Editing a nanobody against a bacterial cupin protein

The target is a bacterial cupin domain-containing protein. Its site spans several strands and neighbouring loops, with charged, aromatic and small residues.

Target sequence: MEAHTFELKTPYLKKGRSHKILAQTDLMNVAIKYYNEGGENTLHAHPTEDHVFIVLDGEATFYNKEGAATVVRKGQGILIPKKWYYWFQNTGGKPLIILRFGASRERGMIARTGTDGKPLSSRSAENKHVDAVPIEGSYWSL

Starting nanobody sequence: DVQLQESGGGLVQAGGSLRLSCAASGSLSSMNIVGWWRQAPGKEREFVARIFKDGSTDLADSVKGRFTISIDSAENTLALQMNRLKPEDTAVYYCFAINKRRYWGQGTQVTVSS

Structure prediction before any mutation:
Amino acid sequence: MEAHTFELKTPYLKKGRSHKILAQTDLMNVAIKYYNEGGENTLHAHPTEDHVFIVLDGEATFYNKEGAATVVRKGQGILIPKKWYYWFQNTGGKPLIILRFGASRERGMIARTGTDGKPLSSRSAENKHVDAVPIEGSYWSL
Amino acid sequence: DVQLQESGGGLVQAGGSLRLSCAASGSLSSMNIVGWWRQAPGKEREFVARIFKDGSTDLADSVKGRFTISIDSAENTLALQMNRLKPEDTAVYYCFAINKRRYWGQGTQVTVSS
Repeated sequence: MEAHTFELKTPYLKKGRSHKILAQTDLMNVAIKYYNEGGENTLHAHPTEDHVFIVLDGEATFYNKEGAATVVRKGQGILIPKKWYYWFQNTGGKPLIILRFGASRERGMIARTGTDGKPLSSRSAENKHVDAVPIEGSYWSL
Repeated sequence: DVQLQESGGGLVQAGGSLRLSCAASGSLSSMNIVGWWRQAPGKEREFVARIFKDGSTDLADSVKGRFTISIDSAENTLALQMNRLKPEDTAVYYCFAINKRRYWGQGTQVTVSS
């Protein structure tokens, strides 16, 4: 495994959301995510992986299992420990650009669980998948 | 699909008050967030005020102390009370509601004359 660089850059979208892995090892990953509308996950937890989200542009509201809201704005972040139930959505008036860091001591077989404690696929009906429609030649960057 | 309809906009002199109302075809109290955004000519849409499902509120700094947001659950309406209006409050005001989807009203014009 060699060191490599990446850019904080992602296409603007007409609709949908995107998820691009920027860096990954057996223990951690970094992704840049774009949310305009649609494609929100349902309430879920990660059995073995801690997450940190950092809002690069726009605004996200995170909800816990009880429905309590936490607003995270540009330049702010939130730690989501493993086994902590959450979901979030774009609550700003512009595209949400958010970094996600994931870290685990071990790669588990189950990436996420629903509130019933059962495995929840990222492609299940509960996690709506919306294809990204990029705007040609238009990119968000720092 | 939720439909939102604003009313109560109009022309008012600086220092005056205006009350906007938003009627919804679905339950506002069941939404994660309900609120108001505004857009002045030639500017981007900006946040004004919102209510979260737990009843807490958030207001833009530019309107704190002057605007009040509330839900009437019995009438299923969202209100924005605007006091001590300034010319810079002139804008189209949009009601919005957010669940898994984002819903917008058509907007109502507020014009504050000096």

All structures and binding effects here are computed and would need experiments to confirm them. Residues are numbered sequentially along each chain, without an antibody numbering scheme. Every edit is in the nanobody, and each mutant is compared with the parent, the best design so far.

The first mutant has alanine in place of Arg102, a CDR3 residue that hydrogen-bonds to target Asn90 and the backbone of Asn90 and Gly92. Would one expect it to bind less well than the parent?

Prediction: Yes, weaker binding is expected, and its placement is uncertain. A methyl group probably cannot replace arginine's reach and hydrogen bonds. Arg102 stays.

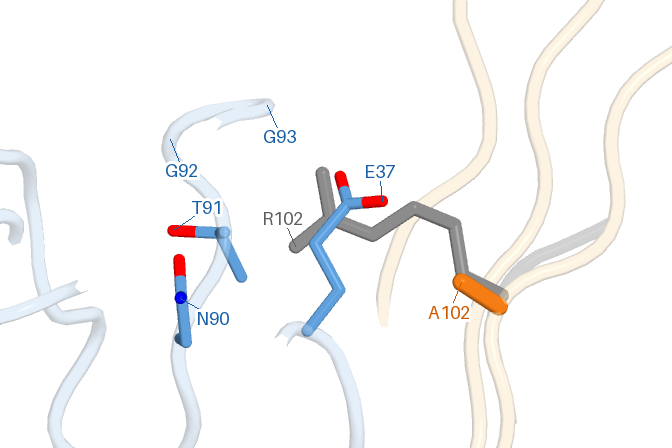
Alanine in place of Arg102 near target Asn90 and Gly92, with the old side chain gray, the new one orange and target residues blue. These views use one predicted model apiece and draw its polar contacts as dashes; the text goes by what most predictions agree on, which may be fewer bonds.

In CDR2, Asp58 forms a salt bridge with target Arg73. What is the effect of glutamate in its place?

Prediction: Neutral, with binding about unaltered. Glutamate keeps the salt bridge, suggesting that either length of acidic side chain fits. The parent keeps Asp58.

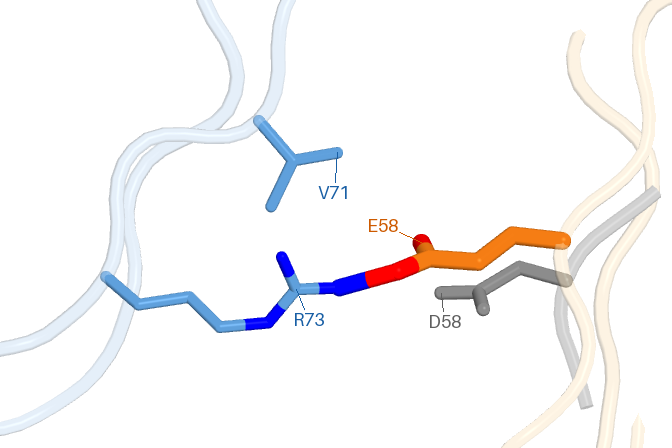
Glutamate in place of Asp58, with target Val71 and Arg73.

Asn32 in CDR1 rests against target Tyr63 and Trp87. True or false: proline in its place strengthens binding.

Prediction: False; binding gets far weaker. No reliable binding position emerges. Proline restricts the backbone and lacks a polar side chain, either of which might unsettle this loop. The edit is dropped.

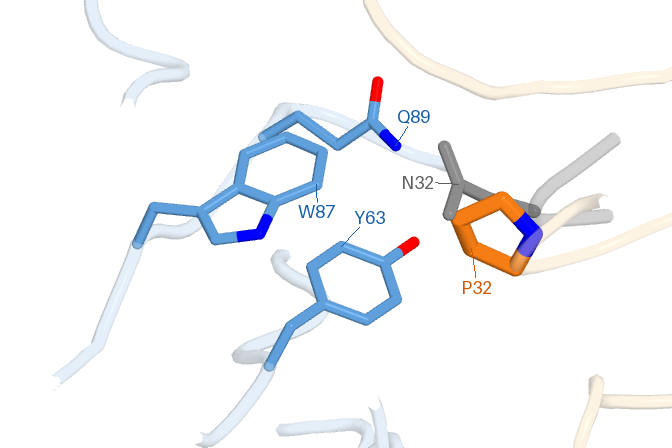
Proline in place of Asn32, with target Tyr63, Trp87 and Gln89.

Phe52 in CDR2 lies against target Ala69 and Val71. Will valine in its place let the nanobody engage more strongly?

Prediction: No, far less strongly. The modelled arrangement is uncertain, but valine is plausibly too short to cover this hydrophobic patch. Phe52 stays.

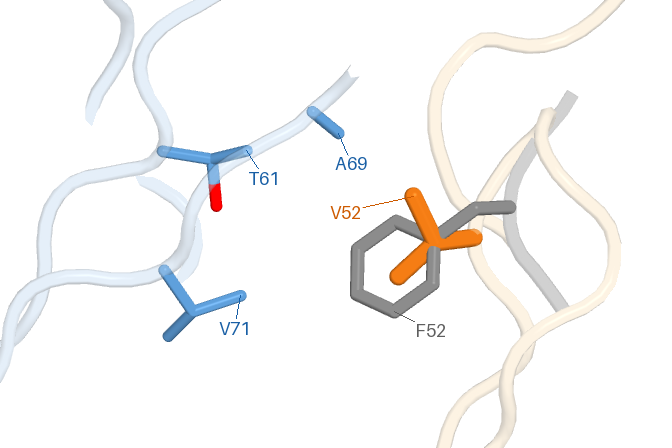
Valine in place of Phe52, with target Thr61, Ala69 and Val71.

Arg50 in CDR2 makes a salt bridge with target Glu59, while sitting near the like charge of target Arg73. Is a mutant with valine in its place a weaker or stronger partner?

Prediction: Far weaker, it appears, with no dependable placement. Losing the salt bridge probably outweighs any relief from repulsion. The parent stands.

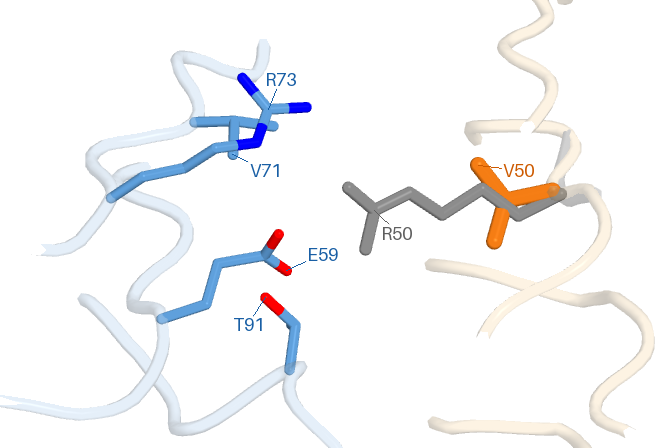
Valine in place of Arg50, overlaid on the parent's pose, with target Glu59 and Arg73.

One mutant combines arginine in place of Asn32, which touches target Tyr63 and Trp87, with tyrosine in place of Phe52, which touches target Ala69 and Val71. Does binding go up, down or stay flat?

Prediction: Down, sharply, and the arrangement is unclear. Arginine adds bulk and charge, while tyrosine brings a hydroxyl to a hydrophobic patch. Either could be responsible, and neither is kept.

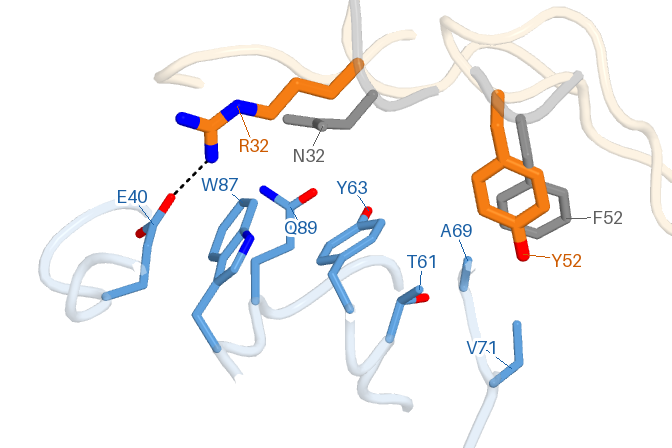
Arginine in place of Asn32 and tyrosine in place of Phe52, with target Tyr63, Ala69, Val71 and Trp87.

Would one anticipate weaker binding with lysine in place of Arg50, the partner of target Glu59?

Prediction: Yes, much weaker, with no trustworthy position on the target. Positive charge alone seems insufficient; arginine's longer reach and broad hydrogen-bonding tip may matter. Lysine is set aside.

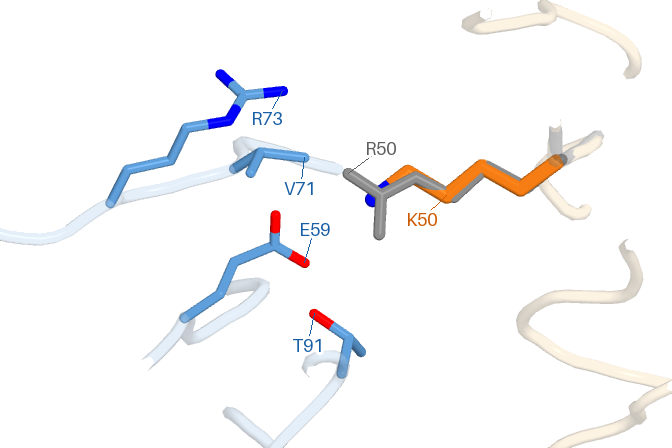
Lysine in place of Arg50, overlaid on the parent's pose, with target Glu59 and Arg73.

How would you characterise the effect of histidine in place of Arg50, again opposite target Glu59?

Prediction: Strongly unfavourable, and the placement is unresolved. Histidine is shorter and mostly uncharged, so it probably cannot sustain the salt bridge. Arg50 remains.

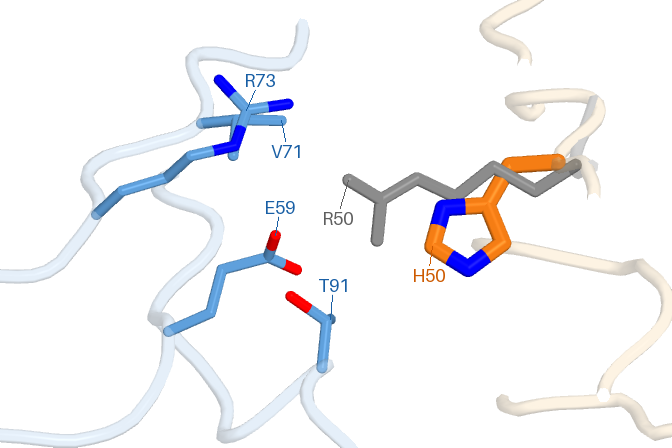
Histidine in place of Arg50, overlaid on the parent's pose, with target Glu59 and Arg73.

True or false: histidine in place of Asp58, the partner of target Arg73, strengthens binding.

Prediction: False; binding weakens, and the complex is uncertain. Since glutamate is tolerated here, the missing negative charge is the likely cause. The starting design remains the parent.

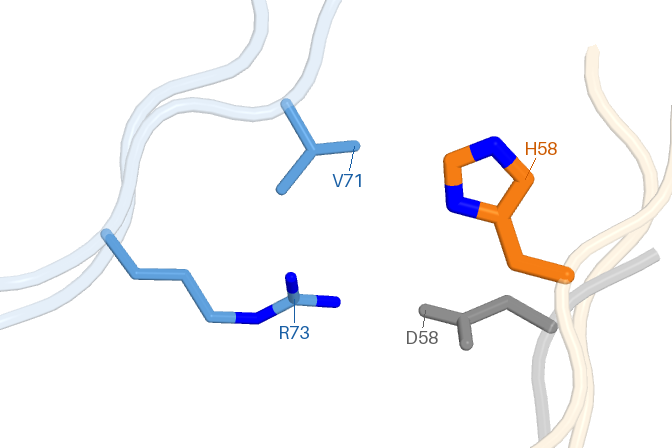
Histidine in place of Asp58, with target Val71 and Arg73.

Another mutant has glutamine in place of Asp54, a CDR2 residue that grazes target Ala69, and tryptophan in place of Arg102, which hydrogen-bonds to target Asn90 and Gly92. Will it engage more strongly?

Prediction: Yes, more strongly. Gln54 only brushes target Gly67 and Ala68. Trp102 spreads across target Asn36, Glu37, Asn90, Gly93 and Lys94, with a backbone hydrogen bond to Glu37 and a hydrogen bond to the backbone of Asn90. A broad ring that also donates a hydrogen bond plausibly suits these loops, though the edits' separate effects are unknown. This mutant becomes the parent.

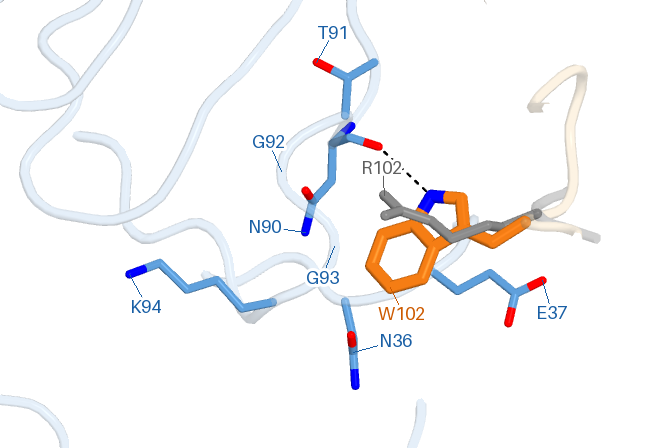
Tryptophan in place of Arg102, with target Asn36, Glu37, Asn90, Gly93 and Lys94.

In CDR3, Lys100 lightly touches target Gly38 and Glu40, while Trp102 covers the patch around target Glu37 and Asn90. Do leucine in place of Lys100 and tyrosine in place of Trp102 make a weaker or stronger partner?

Prediction: Weaker, it appears. Leu100 grazes target Gly38 and Glu126. Tyr102 contacts target Glu37, Asn90 and Thr91, hydrogen-bonding to the latter two, but no longer packs against Asn36, Gly93 or Lys94. The smaller ring may be the cost, or the loss of lysine's charge near acidic residues. Neither edit is kept.

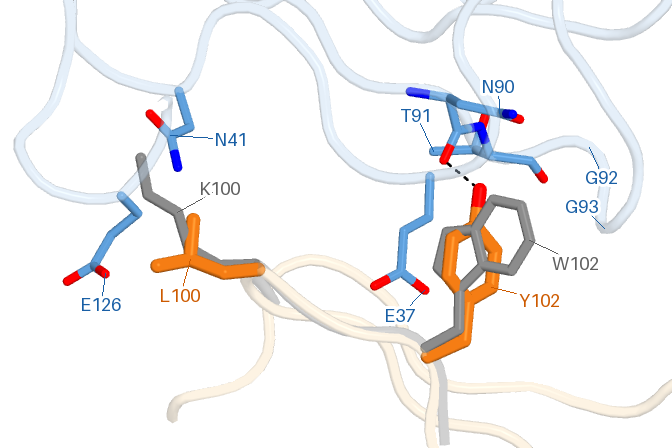
Leucine in place of Lys100 and tyrosine in place of Trp102, with target Glu37, Asn90, Thr91 and Glu126.

In this parent, Asn32 makes only light contact with target Tyr63, Trp87 and Gln89. With aspartate in its place, is binding up, down or flat?

Prediction: Up. Asp32 settles against target Trp87 and Gln89 and hydrogen-bonds to Gln89. Elsewhere, nanobody Arg50 gains a hydrogen bond to the backbone of target Thr91, and nanobody Arg101 a salt bridge with target Glu37, while nanobody Asn99 loses its backbone hydrogen bond to Gln89. A compact hydrogen-bond acceptor seems to suit glutamine's amide. Asp32 is carried forward.

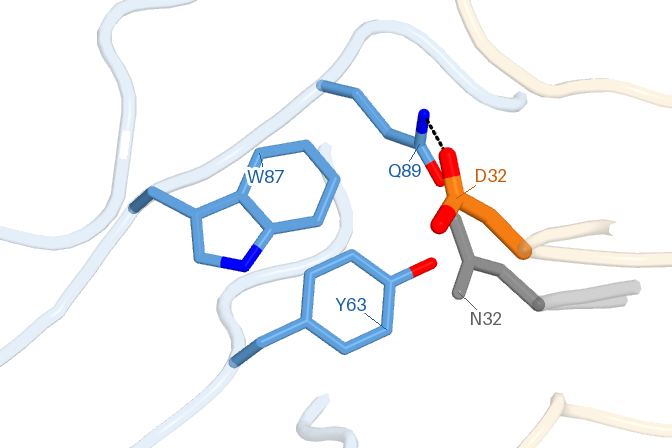
Aspartate in place of Asn32, with target Tyr63, Trp87 and Gln89.

Arg101 in CDR3 now pairs with target Glu37. Would one expect tyrosine in its place to weaken binding?

Prediction: No, comparable binding is expected. Tyr101 lies against Glu37, and nanobody Asn99 gains a backbone hydrogen bond to target Lys128. These contacts may offset the salt bridge, or the bridge may contribute little. The parent keeps Arg101.

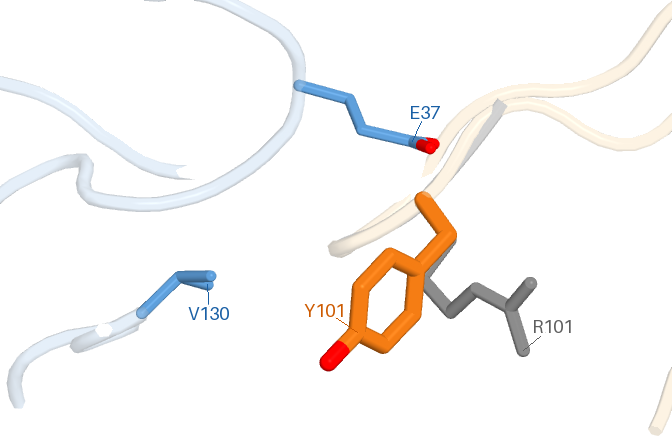
Tyrosine in place of Arg101, with target Glu37 and Val130.

Ile33 in CDR1 leans on target Thr91. What is the effect of serine in its place?

Prediction: Favourable; binding improves. Ser33 has no lasting target contact, but nanobody Phe96 now meets target Gly93. Removing bulk may let the surfaces settle together, although the contacts do not fully explain the gain. This mutant becomes the parent.

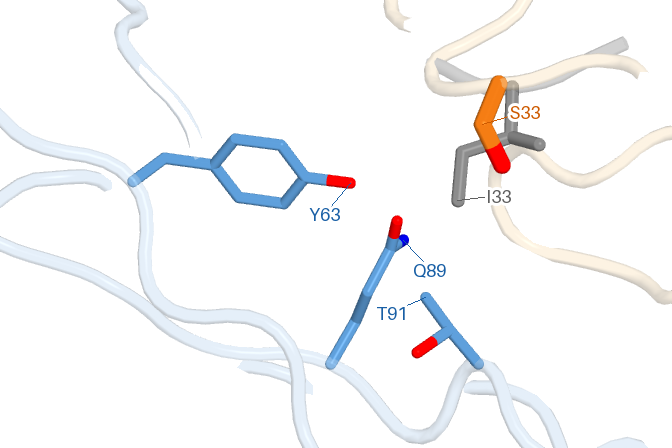
Serine in place of Ile33, with target Tyr63, Gln89 and Thr91.

Ile98 in CDR3 also rests on target Thr91. True or false: leucine in its place strengthens binding.

Prediction: False; binding is essentially unchanged. Leu98 touches target Gln89 as well as Thr91. Nanobody Trp37, Arg101 and Trp102 gain packing on target Gly93, Glu37 and Thr91, respectively. However, nanobody Phe96 leaves Gly93, and Trp102 loses target Asn36 and its hydrogen bond to the backbone of Asn90. The trades appear to cancel, and Ile98 stays.

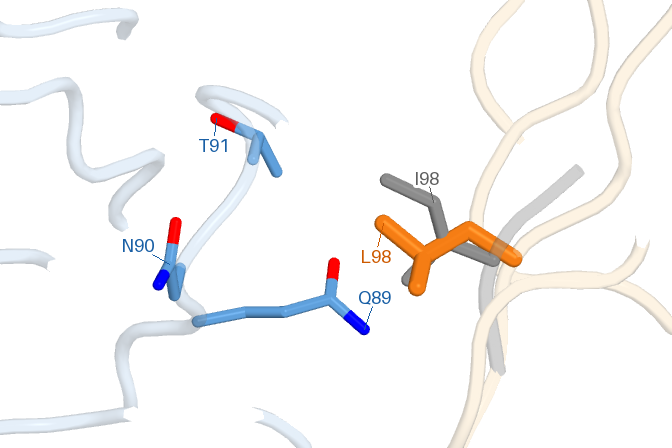
Leucine in place of Ile98, with target Gln89, Asn90 and Thr91.

The best design overall carries Asp32, Ser33, Gln54 and Trp102. It is predicted to bind far better than the starting nanobody, with a confidently modelled interface.

Final sequence: DVQLQESGGGLVQAGGSLRLSCAASGSLSSMDSVGWWRQAPGKEREFVARIFKQGSTDLADSVKGRFTISIDSAENTLALQMNRLKPEDTAVYYCFAINKRWYWGQGTQVTVSS

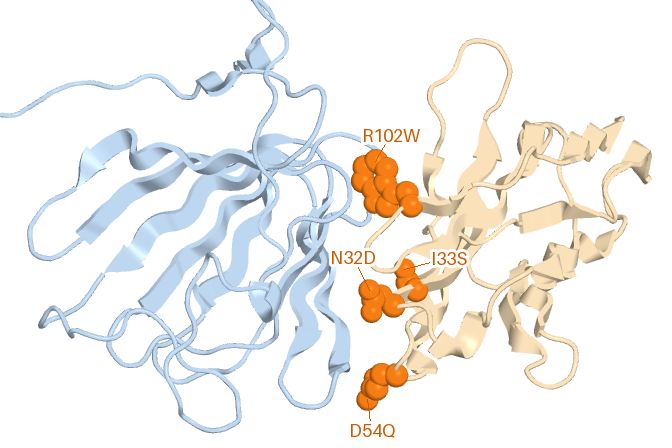
The whole final complex, with the target pale blue, the nanobody pale orange and the side chains that differ from the start as orange spheres.

Against this target, the predictions favour a CDR2 with arginine at 50 for target Glu59, an acidic residue at 58 for target Arg73, and phenylalanine at 52 over target Thr61, Tyr63, Ala69 and Val71. In CDR1 they favour aspartate at 32 beside target Trp87 and Gln89, and a small serine at 33. In CDR3 they favour broad coverage around target Glu37 and Asn90 by tryptophan at 102, though its gain comes together with Gln54. Position 98 accepts isoleucine or leucine, and 101 accepts arginine or tyrosine.

The predictions argue against replacing Arg50, even with lysine, and against histidine at 58, proline at 32, valine at 52 and alanine at 102. They also disfavour Arg32 with Tyr52, and Leu100 with Tyr102, each judged only as a pair.